Target, a nuclear transport factor 2 family protein from Paenibacillus (possibly a single domain of it): MSVYYSQQIDNVERNGKAPYDKITLLVRNQCPQQSNLLVRLTANDAVFAQHLHRLMPTGVPNAEVQLSDIRLIGGKIVVQLFTTISGRHPLDVILRVYNRRGHIIHEWGMLSFTEITG

Starting binder, a 126-residue nanobody: QVQLQESGGGLVQAGGSLRLSCAASERIVSTYAMGWFRQGPGKEREFAAAILRRDGITYYADSVKGRFTISRDNDKNTVYLQMNSLKPDDTAVYYCAALKSFSFLYGRYSPEPAYWGQGTQVTVSS

Co-folded model of the target and the binder:
């Protein structure tokens, strides 16, 4: 099992408004084995959303999942990815962060995530 | 092993056009957002253009907007920079880069390159 953390999204409210509205997340399995994927979103270290998916082997239908319109709450946001497959580069990821006007503020690939092993 | 190789640079008259290519190893062009940067004589390397993954949304520095066009061909694993209406101030070494992240925050672009090409010289004469 591997755990990956996004960079922190600073969504702290000011005057009752948080600057970022939503994310989209595309995760693709790059391994020949099936994987379970848990996507967890935290704000100030408290979980506010979780998504569980099964990713089929690479090259097979349903080897990827797209999570669209995941709404953010205020706070310091982290996206966590838990996968049942470990090894060299098991996932490809596109994380996009949008402001309240629908503009892309960040696009982060897999190399921007931090892996926690052990 | 990631390799990026620029080509298409050279000497061109002011007002002319030039097309740069960046051939990448593996599936780099579909795996990363891609960018072009340039470094003029005595100047810092600066962002010129970027193209995002998936839907191909593009961004341009103000100094090149309307004159330069970034594009890509995922099947050929190649990124292009079409440069029109060239000016002497466009003289620079142009670098292709694969980006691990790209941000637009507080009106400023913040590309974060992971891999660089070796550069190709573009010289625009008056």
């Amino acid at each position: 099992m591997s755990v990956y953390y996004s960079q922190q999204i600073d969504n702290v409210e000011r005057n009752g408004k948080a600057p970022y509205d939503k994310i989209t997340l595309l995760v693709r399995n790059q391994c020949p084995q099936q994987s379970n994927l848990l996507v967890r979103l935290t704000a100030n270290d408290a979980v506010f959303a979780q998504h569980l998916h099964r990713l089929m082997p690479t090259g097979v239908p349903n080897a990827e999942v797209q999570l669209s319109d995941i709404r953010l709450i205020g706070g310091k946001i982290v996206v966590q990815l838990f996968t049942t497959i470990s090894g060299r580069h098991p996932l490809d990821v596109i994380l996009r962060v949008y402001n309240r006007r629908g503009h892309i503020i960040h696009e982060w690939g897999m190399l921007s995530f931090t892996e926690i092993t052990g | 092993q990631v390799q990026l190789q620029e080509s298409g640079g050279g000497l061109v008259q002011a007002g002319g056009s030039l097309r740069l290519s960046c051939a990448a190893s593996e599936r780099i062009v579909s795996t990363y957002a891609m960018g072009w940067f340039r470094q003029g004589p005595g100047k810092e390397r600066e962002f010129a253009a970027a193209i995002l993954r998936r839907d191909g949304i593009t961004y341009y520095a103000d100094s090149v907007k309307g004159r330069f066009t970034i594009s890509r061909d995922n099947d050929k694993n190649t990124v292009y920079l079409q440069m029109n209406s060239l000016k002497p101030d466009d003289t620079a070494v142009y670098y292709c880069a694969a980006l691990k992240s790209f941000s637009f925050l507080y009106g400023r672009y913040s590309p974060e390159p992971a891999y660089w090409g070796q550069g190709t010289q573009v010289t625009v004469s008056s």

The site lies mostly on the target's strands, taking in L26, R28, E64, D92 to I94, R96 and I105 to G109. Helical L111 and S112 and loop residues such as Y20 and I104 complete it. In the starting nanobody, CDR3 forms backbone hydrogen bonds along target I105 to G109, CDR2 covers the area around target I94 and R96, and CDR1 touches target L111.

All structures here are predictions, and every statement about binding rests on a computed assessment of the interface, not a measurement. Numbering runs sequentially along each chain, with no antibody scheme. Each candidate is compared with the working design, the best so far.

## Candidate 1: R54Y

With R54Y in CDR2, predicted binding is much weaker. The arginine rests against target L26, whereas the tyrosine variant has no reliable placement on the target. A rigid, uncharged ring may be a poor substitute for a flexible, charged chain here.

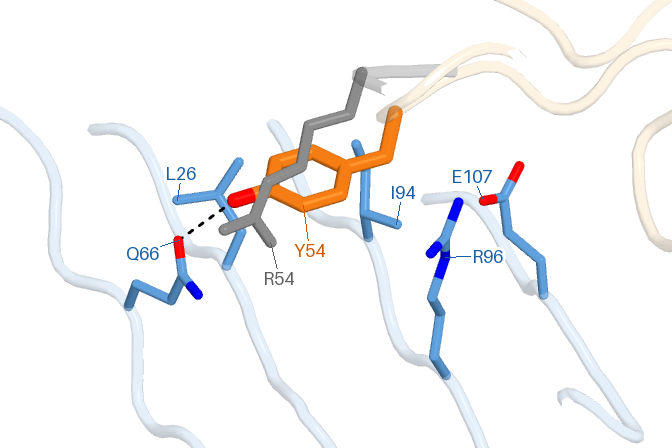
R54Y near target L26, I94 and R96, with the old side chain gray, the new one orange and target residues blue. The close-ups each come from a single predicted structure, whose polar contacts are dashed; the discussion ignores those that don't recur across predictions.

## Candidate 2: S103A

S103A, in CDR3, comes out far behind in the prediction. The serine hydrogen-bonds to target H106, and alanine lacks its hydroxyl. The modelled complex becomes uncertain after this small deletion, which suggests that the bond helps position the loop.

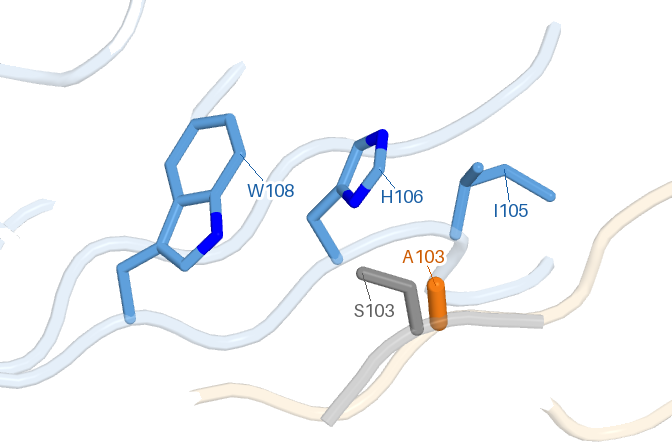
S103A beside target I105, H106 and W108.

## Candidate 3: Y32W

The CDR1 mutation Y32W weakens predicted binding. Tyrosine lies against target L111, and with tryptophan no dependable binding arrangement emerges. Both rings can cover a leucine, so the difficulty may be the larger ring's shape.

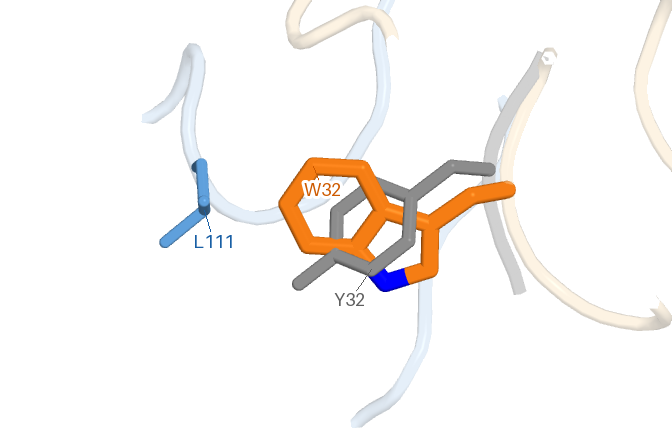
Y32W next to target L111.

## Candidate 4: S101Y+F102N

Together, S101Y+F102N fall well behind in the prediction. Binder S101 sits against target W108, and F102 pairs backbone to backbone with target E107. The variant cannot be placed with confidence. Added bulk at 101 or a change in loop shape at 102 could be responsible, but the two are not tested apart.

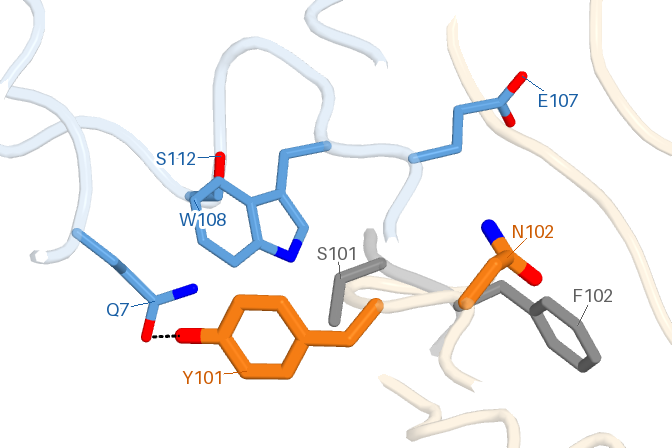
S101Y+F102N with target E107, W108 and S112.

## Candidate 5: Y32L+D55S

Predicted binding drops sharply for Y32L+D55S. The pair removes both the aromatic ring on target L111 and the negative charge that forms a salt bridge with target R96. No trustworthy complex results, and either loss could account for that.

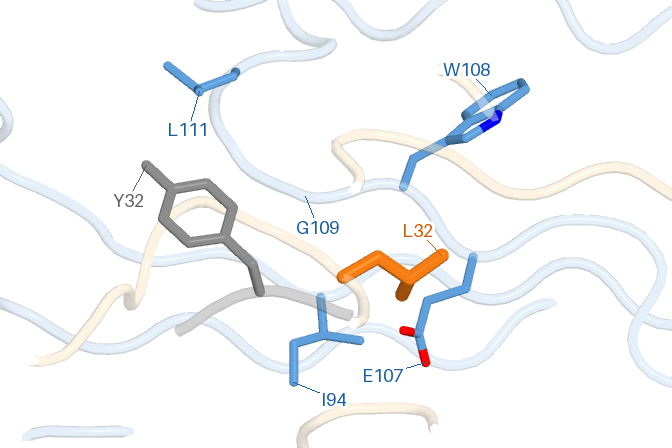
Y32L, with the variant laid onto the earlier design's pose, near target W108, G109 and L111.

## Candidate 6: L52F

L52F puts the nanobody a long way behind in the prediction. This CDR2 leucine leans on target E107, and with phenylalanine the binder's position is unresolved. The side chain stays hydrophobic, so a lack of room for the ring is a plausible cause.

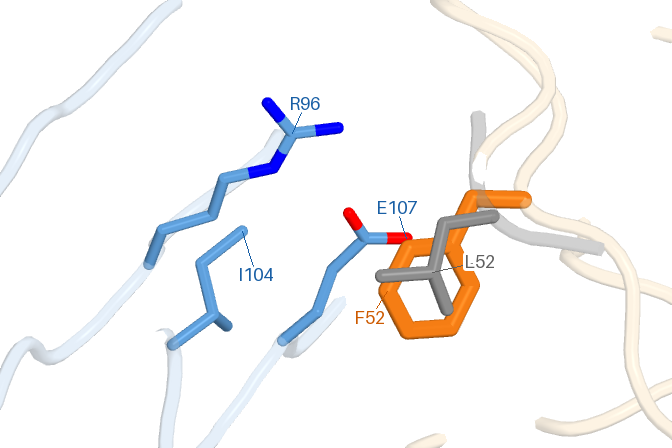
L52F among target R96, I104 and E107.

## Candidate 7: K100H+S103Y

For K100H+S103Y, predicted binding is far weaker. Binder K100 pairs its backbone with target G109 and touches target L111, while S103 hydrogen-bonds to target H106. Putting rings at both positions leaves no reliable complex. As in candidate 2, the serine is gone, but the histidine may contribute too.

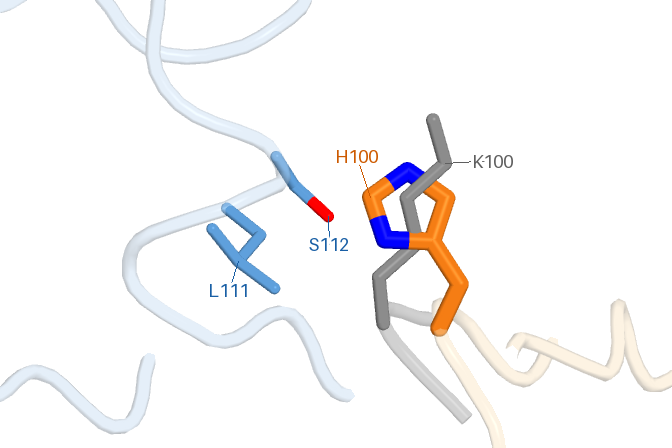
K100H alongside target L111 and S112.

## Candidate 8: R53L

R53L, in CDR2, comes out well behind in the prediction. The arginine forms a salt bridge with target D92, hydrogen-bonds to the backbone of target V93 and lies against target I94. Its own backbone bonds to target R96 and E107. Leucine cannot make the polar side-chain contacts and also brings a branched shape. With the variant's placement uncertain, it is unclear which difference matters.

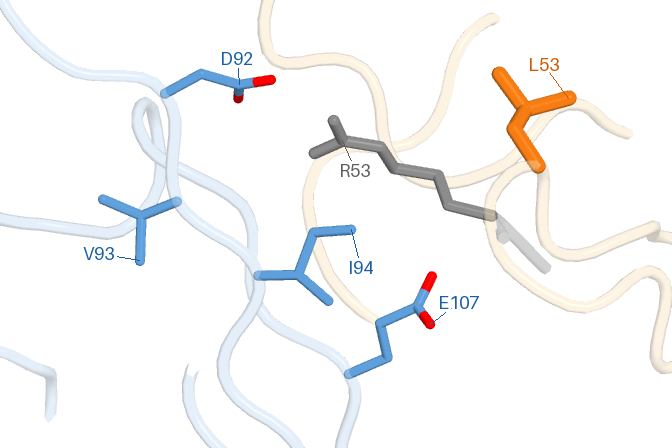
R53L, with the variant laid onto the earlier design's pose, near target D92, V93, I94 and E107.

## Candidate 9: A33R

With A33R in CDR1, predicted binding is much stronger. Alanine only grazes target E107, but arginine lies along it and forms a salt bridge. Binder K100 also gains a backbone hydrogen bond to target S112. The likely benefit is that a long, positive side chain now meets an acid the short one could hardly reach. A33R enters the working design.

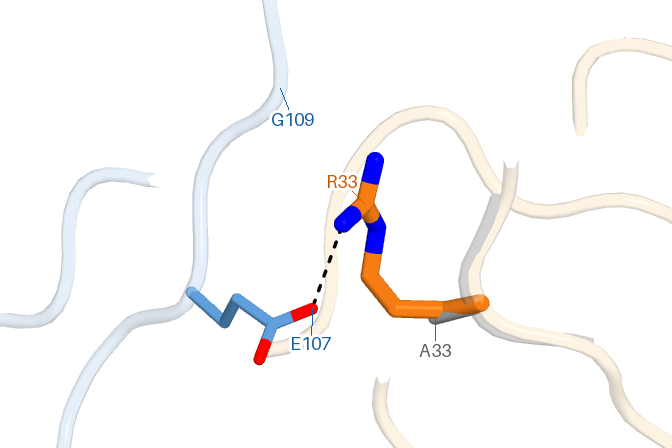
A33R with target E107 and G109.

## Candidate 10: R33V

R33V comes out behind in the prediction. Valine still touches target E107, but the salt bridge disappears, as does the bond from binder K100 to target S112. Binder L52 picks up target I104 and R53 bonds to the backbone of target V93, without making up the difference. This suggests that charge and reach matter at 33 beyond simple contact, and R33 stays.

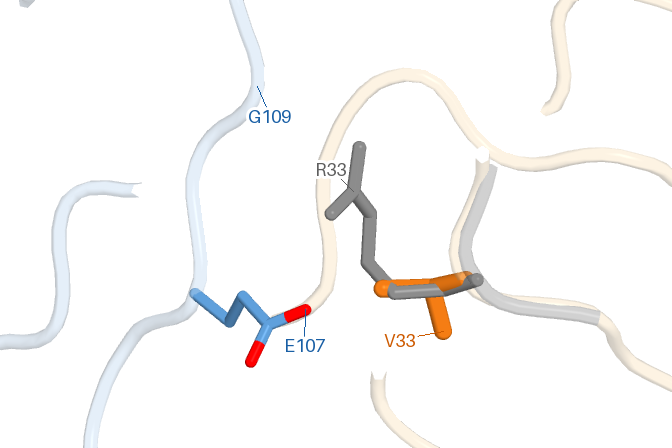
R33V with target E107 and G109.

## Candidate 11: K100R

Swapping one positive residue for another, K100R gives weaker predicted binding. Arginine keeps the contact with target L111 and hydrogen-bonds to that residue's backbone, but lysine's backbone bonds to target G109 and S112 are lost. The bulkier tip may pull the loop out of alignment, an example of a side chain affecting main-chain pairing.

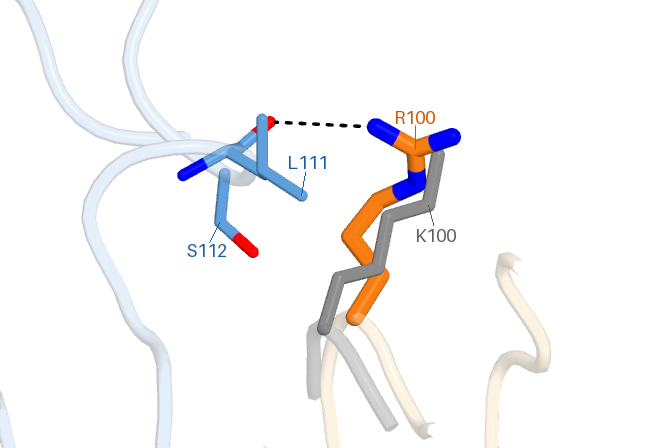
K100R beside target L111 and S112.

## Candidate 12: L105E

The CDR3 mutation L105E comes out ahead in the prediction. Leucine touches only target I105. Glutamate keeps that contact, and also rests against target Y20 and hydrogen-bonds to it. Its carbon stem apparently does leucine's job while its carboxylate finds a polar partner. The working design now carries A33R+L105E.

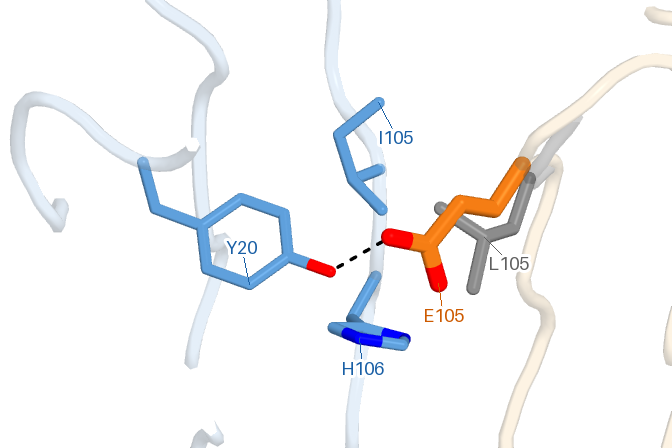
L105E among target Y20, I105 and H106.

## Candidate 13: R53N

Predicted binding is weaker with R53N. In the working design, R53 bridges to target D92 but also sits near the like charge of target R28. Asparagine removes both the attraction and the repulsion, while keeping the contact with target I94 and the backbone bonds to target R96 and E107. Binder E105 also stops resting against target Y20. The contacts alone do not settle why the balance is unfavorable.

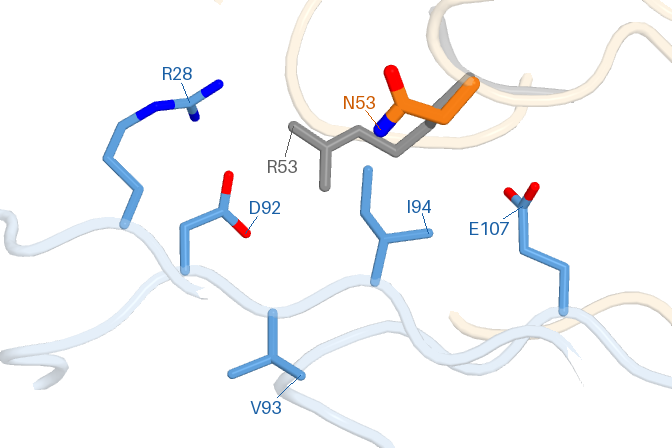
R53N near target R28, D92 and I94.

## Candidate 14: R33Y+L52H

R33Y+L52H lands far behind in the prediction. Binder R33 supplies the salt bridge to target E107, and L52 lies against target I104 and E107. With rings at both positions, the complex is no longer well defined. The lost charge and possible crowding echo candidates 10 and 6, though their shares cannot be separated here.

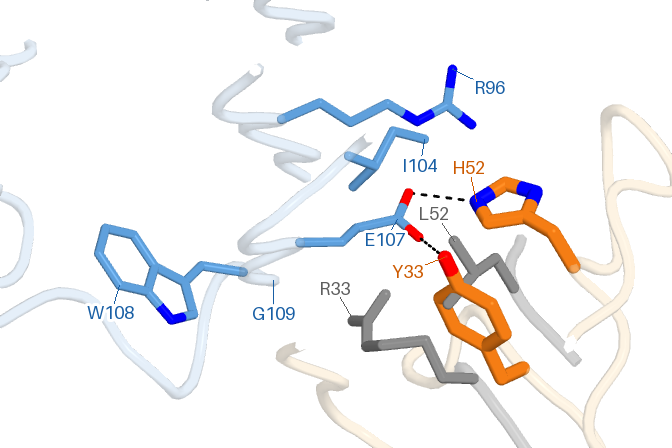
R33Y+L52H around target I104, E107 and G109.

## Candidate 15: Y32H+Y115F

Y32H+Y115F lowers predicted binding. Histidine at 32 merely brushes target L111, which the tyrosine covers. In CDR3, the already faint contact of Y115 with that leucine gives way to no consistent contact for phenylalanine. Thinner coverage of this hydrophobic side chain is a reasonable explanation for the pair's result.

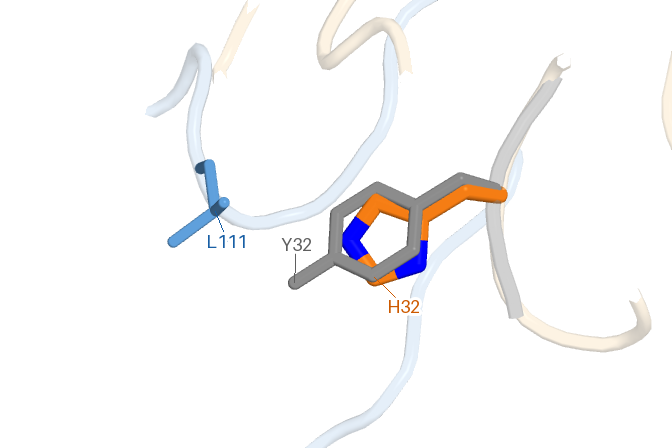
Y32H next to target L111.

## Candidate 16: R53L+K100Y

Combining R53L+K100Y leaves predicted binding much weaker. Leucine again replaces the arginine that bridges to target D92, and tyrosine replaces the lysine that meets target G109 and L111. No convincing placement is found. R53L is already costly alone in candidate 8, so this says little about tyrosine at 100.

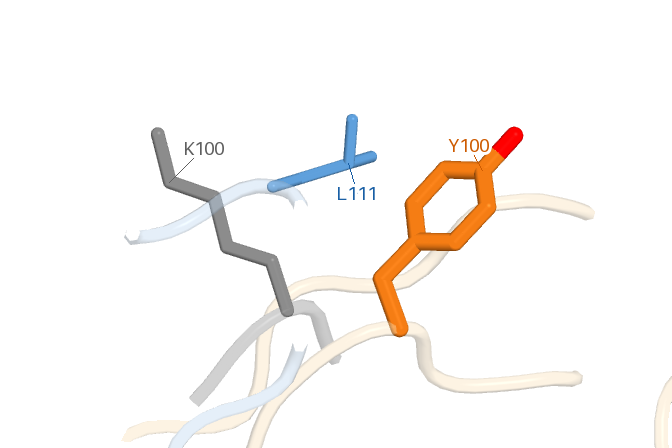
K100Y beside target L111.

## Candidate 17: R53A+F104R

With R53A+F104R, the nanobody comes out ahead in the prediction. Alanine gives up the salt bridge to target D92 and escapes the repulsion from target R28, yet retains the contact with target I94 and the backbone bonds to target R96 and E107. Arginine at 104 makes the same backbone pairing with target I105 as phenylalanine. Binder Y115 settles against target L111, while E105 loses its close packing with target Y20.

The D92 bridge is evidently dispensable in this combination. However, asparagine at 53 keeps the same contacts as alanine and fares worse, so the contacts do not explain the gain, and neither mutation can be credited alone. Both are carried forward.

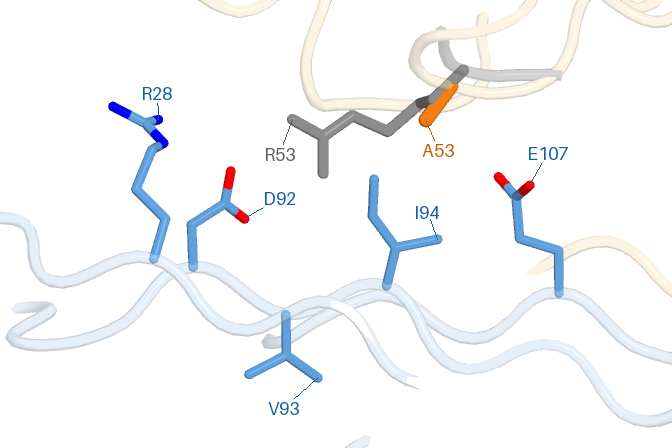
R53A near target R28, D92 and I94.

## The resulting design

The best design overall carries A33R+R53A+F104R+L105E. Its predicted binding is much stronger than that of the start, and its interface is modelled with confidence.

Final sequence: QVQLQESGGGLVQAGGSLRLSCAASERIVSTYRMGWFRQGPGKEREFAAAILARDGITYYADSVKGRFTISRDNDKNTVYLQMNSLKPDDTAVYYCAALKSFSREYGRYSPEPAYWGQGTQVTVSS

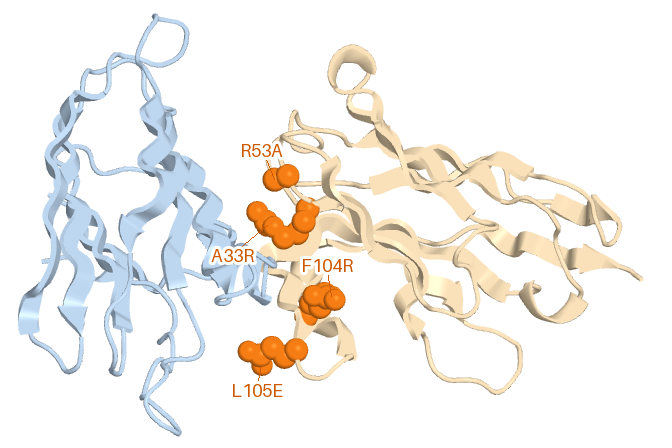
The whole final complex, with the target pale blue, the binder pale orange and the side chains that differ from the start as orange spheres.

## What the target wants

The predictions favor a CDR3 that runs along the target's strand, with the backbones of binder 100, 102 and 104 paired to target G109, E107 and I105. Lysine is preferred at 100, even over arginine. The small serines at 101 and 103 meet target W108 and H106, and the hydroxyl at 103 appears especially important.

Around this core, the predictions favor polar side chains that reach a partner. Arginine at 33, bridging to target E107, gives the largest gain, and glutamate at 105 hydrogen-bonds to target Y20 and H106 in the final model. Tyrosines at 32 and 115 cover target L111.

In CDR2, the favored design keeps leucine at 52 against target E107 and aspartate at 55 opposite target R96. Arginine at 54 ends up against target L26 and I94 and bridged to target E64, despite the nearby target R28. Position 53 holds on through backbone bonds and contact with target I94, and alanine serves there when accompanied by R104.

The changes to avoid, by these predictions, are aromatic rings at 52 or 54, tryptophan at 32, leucine or asparagine at 53, and removal of the hydroxyl at 103 or the positive charge at 33.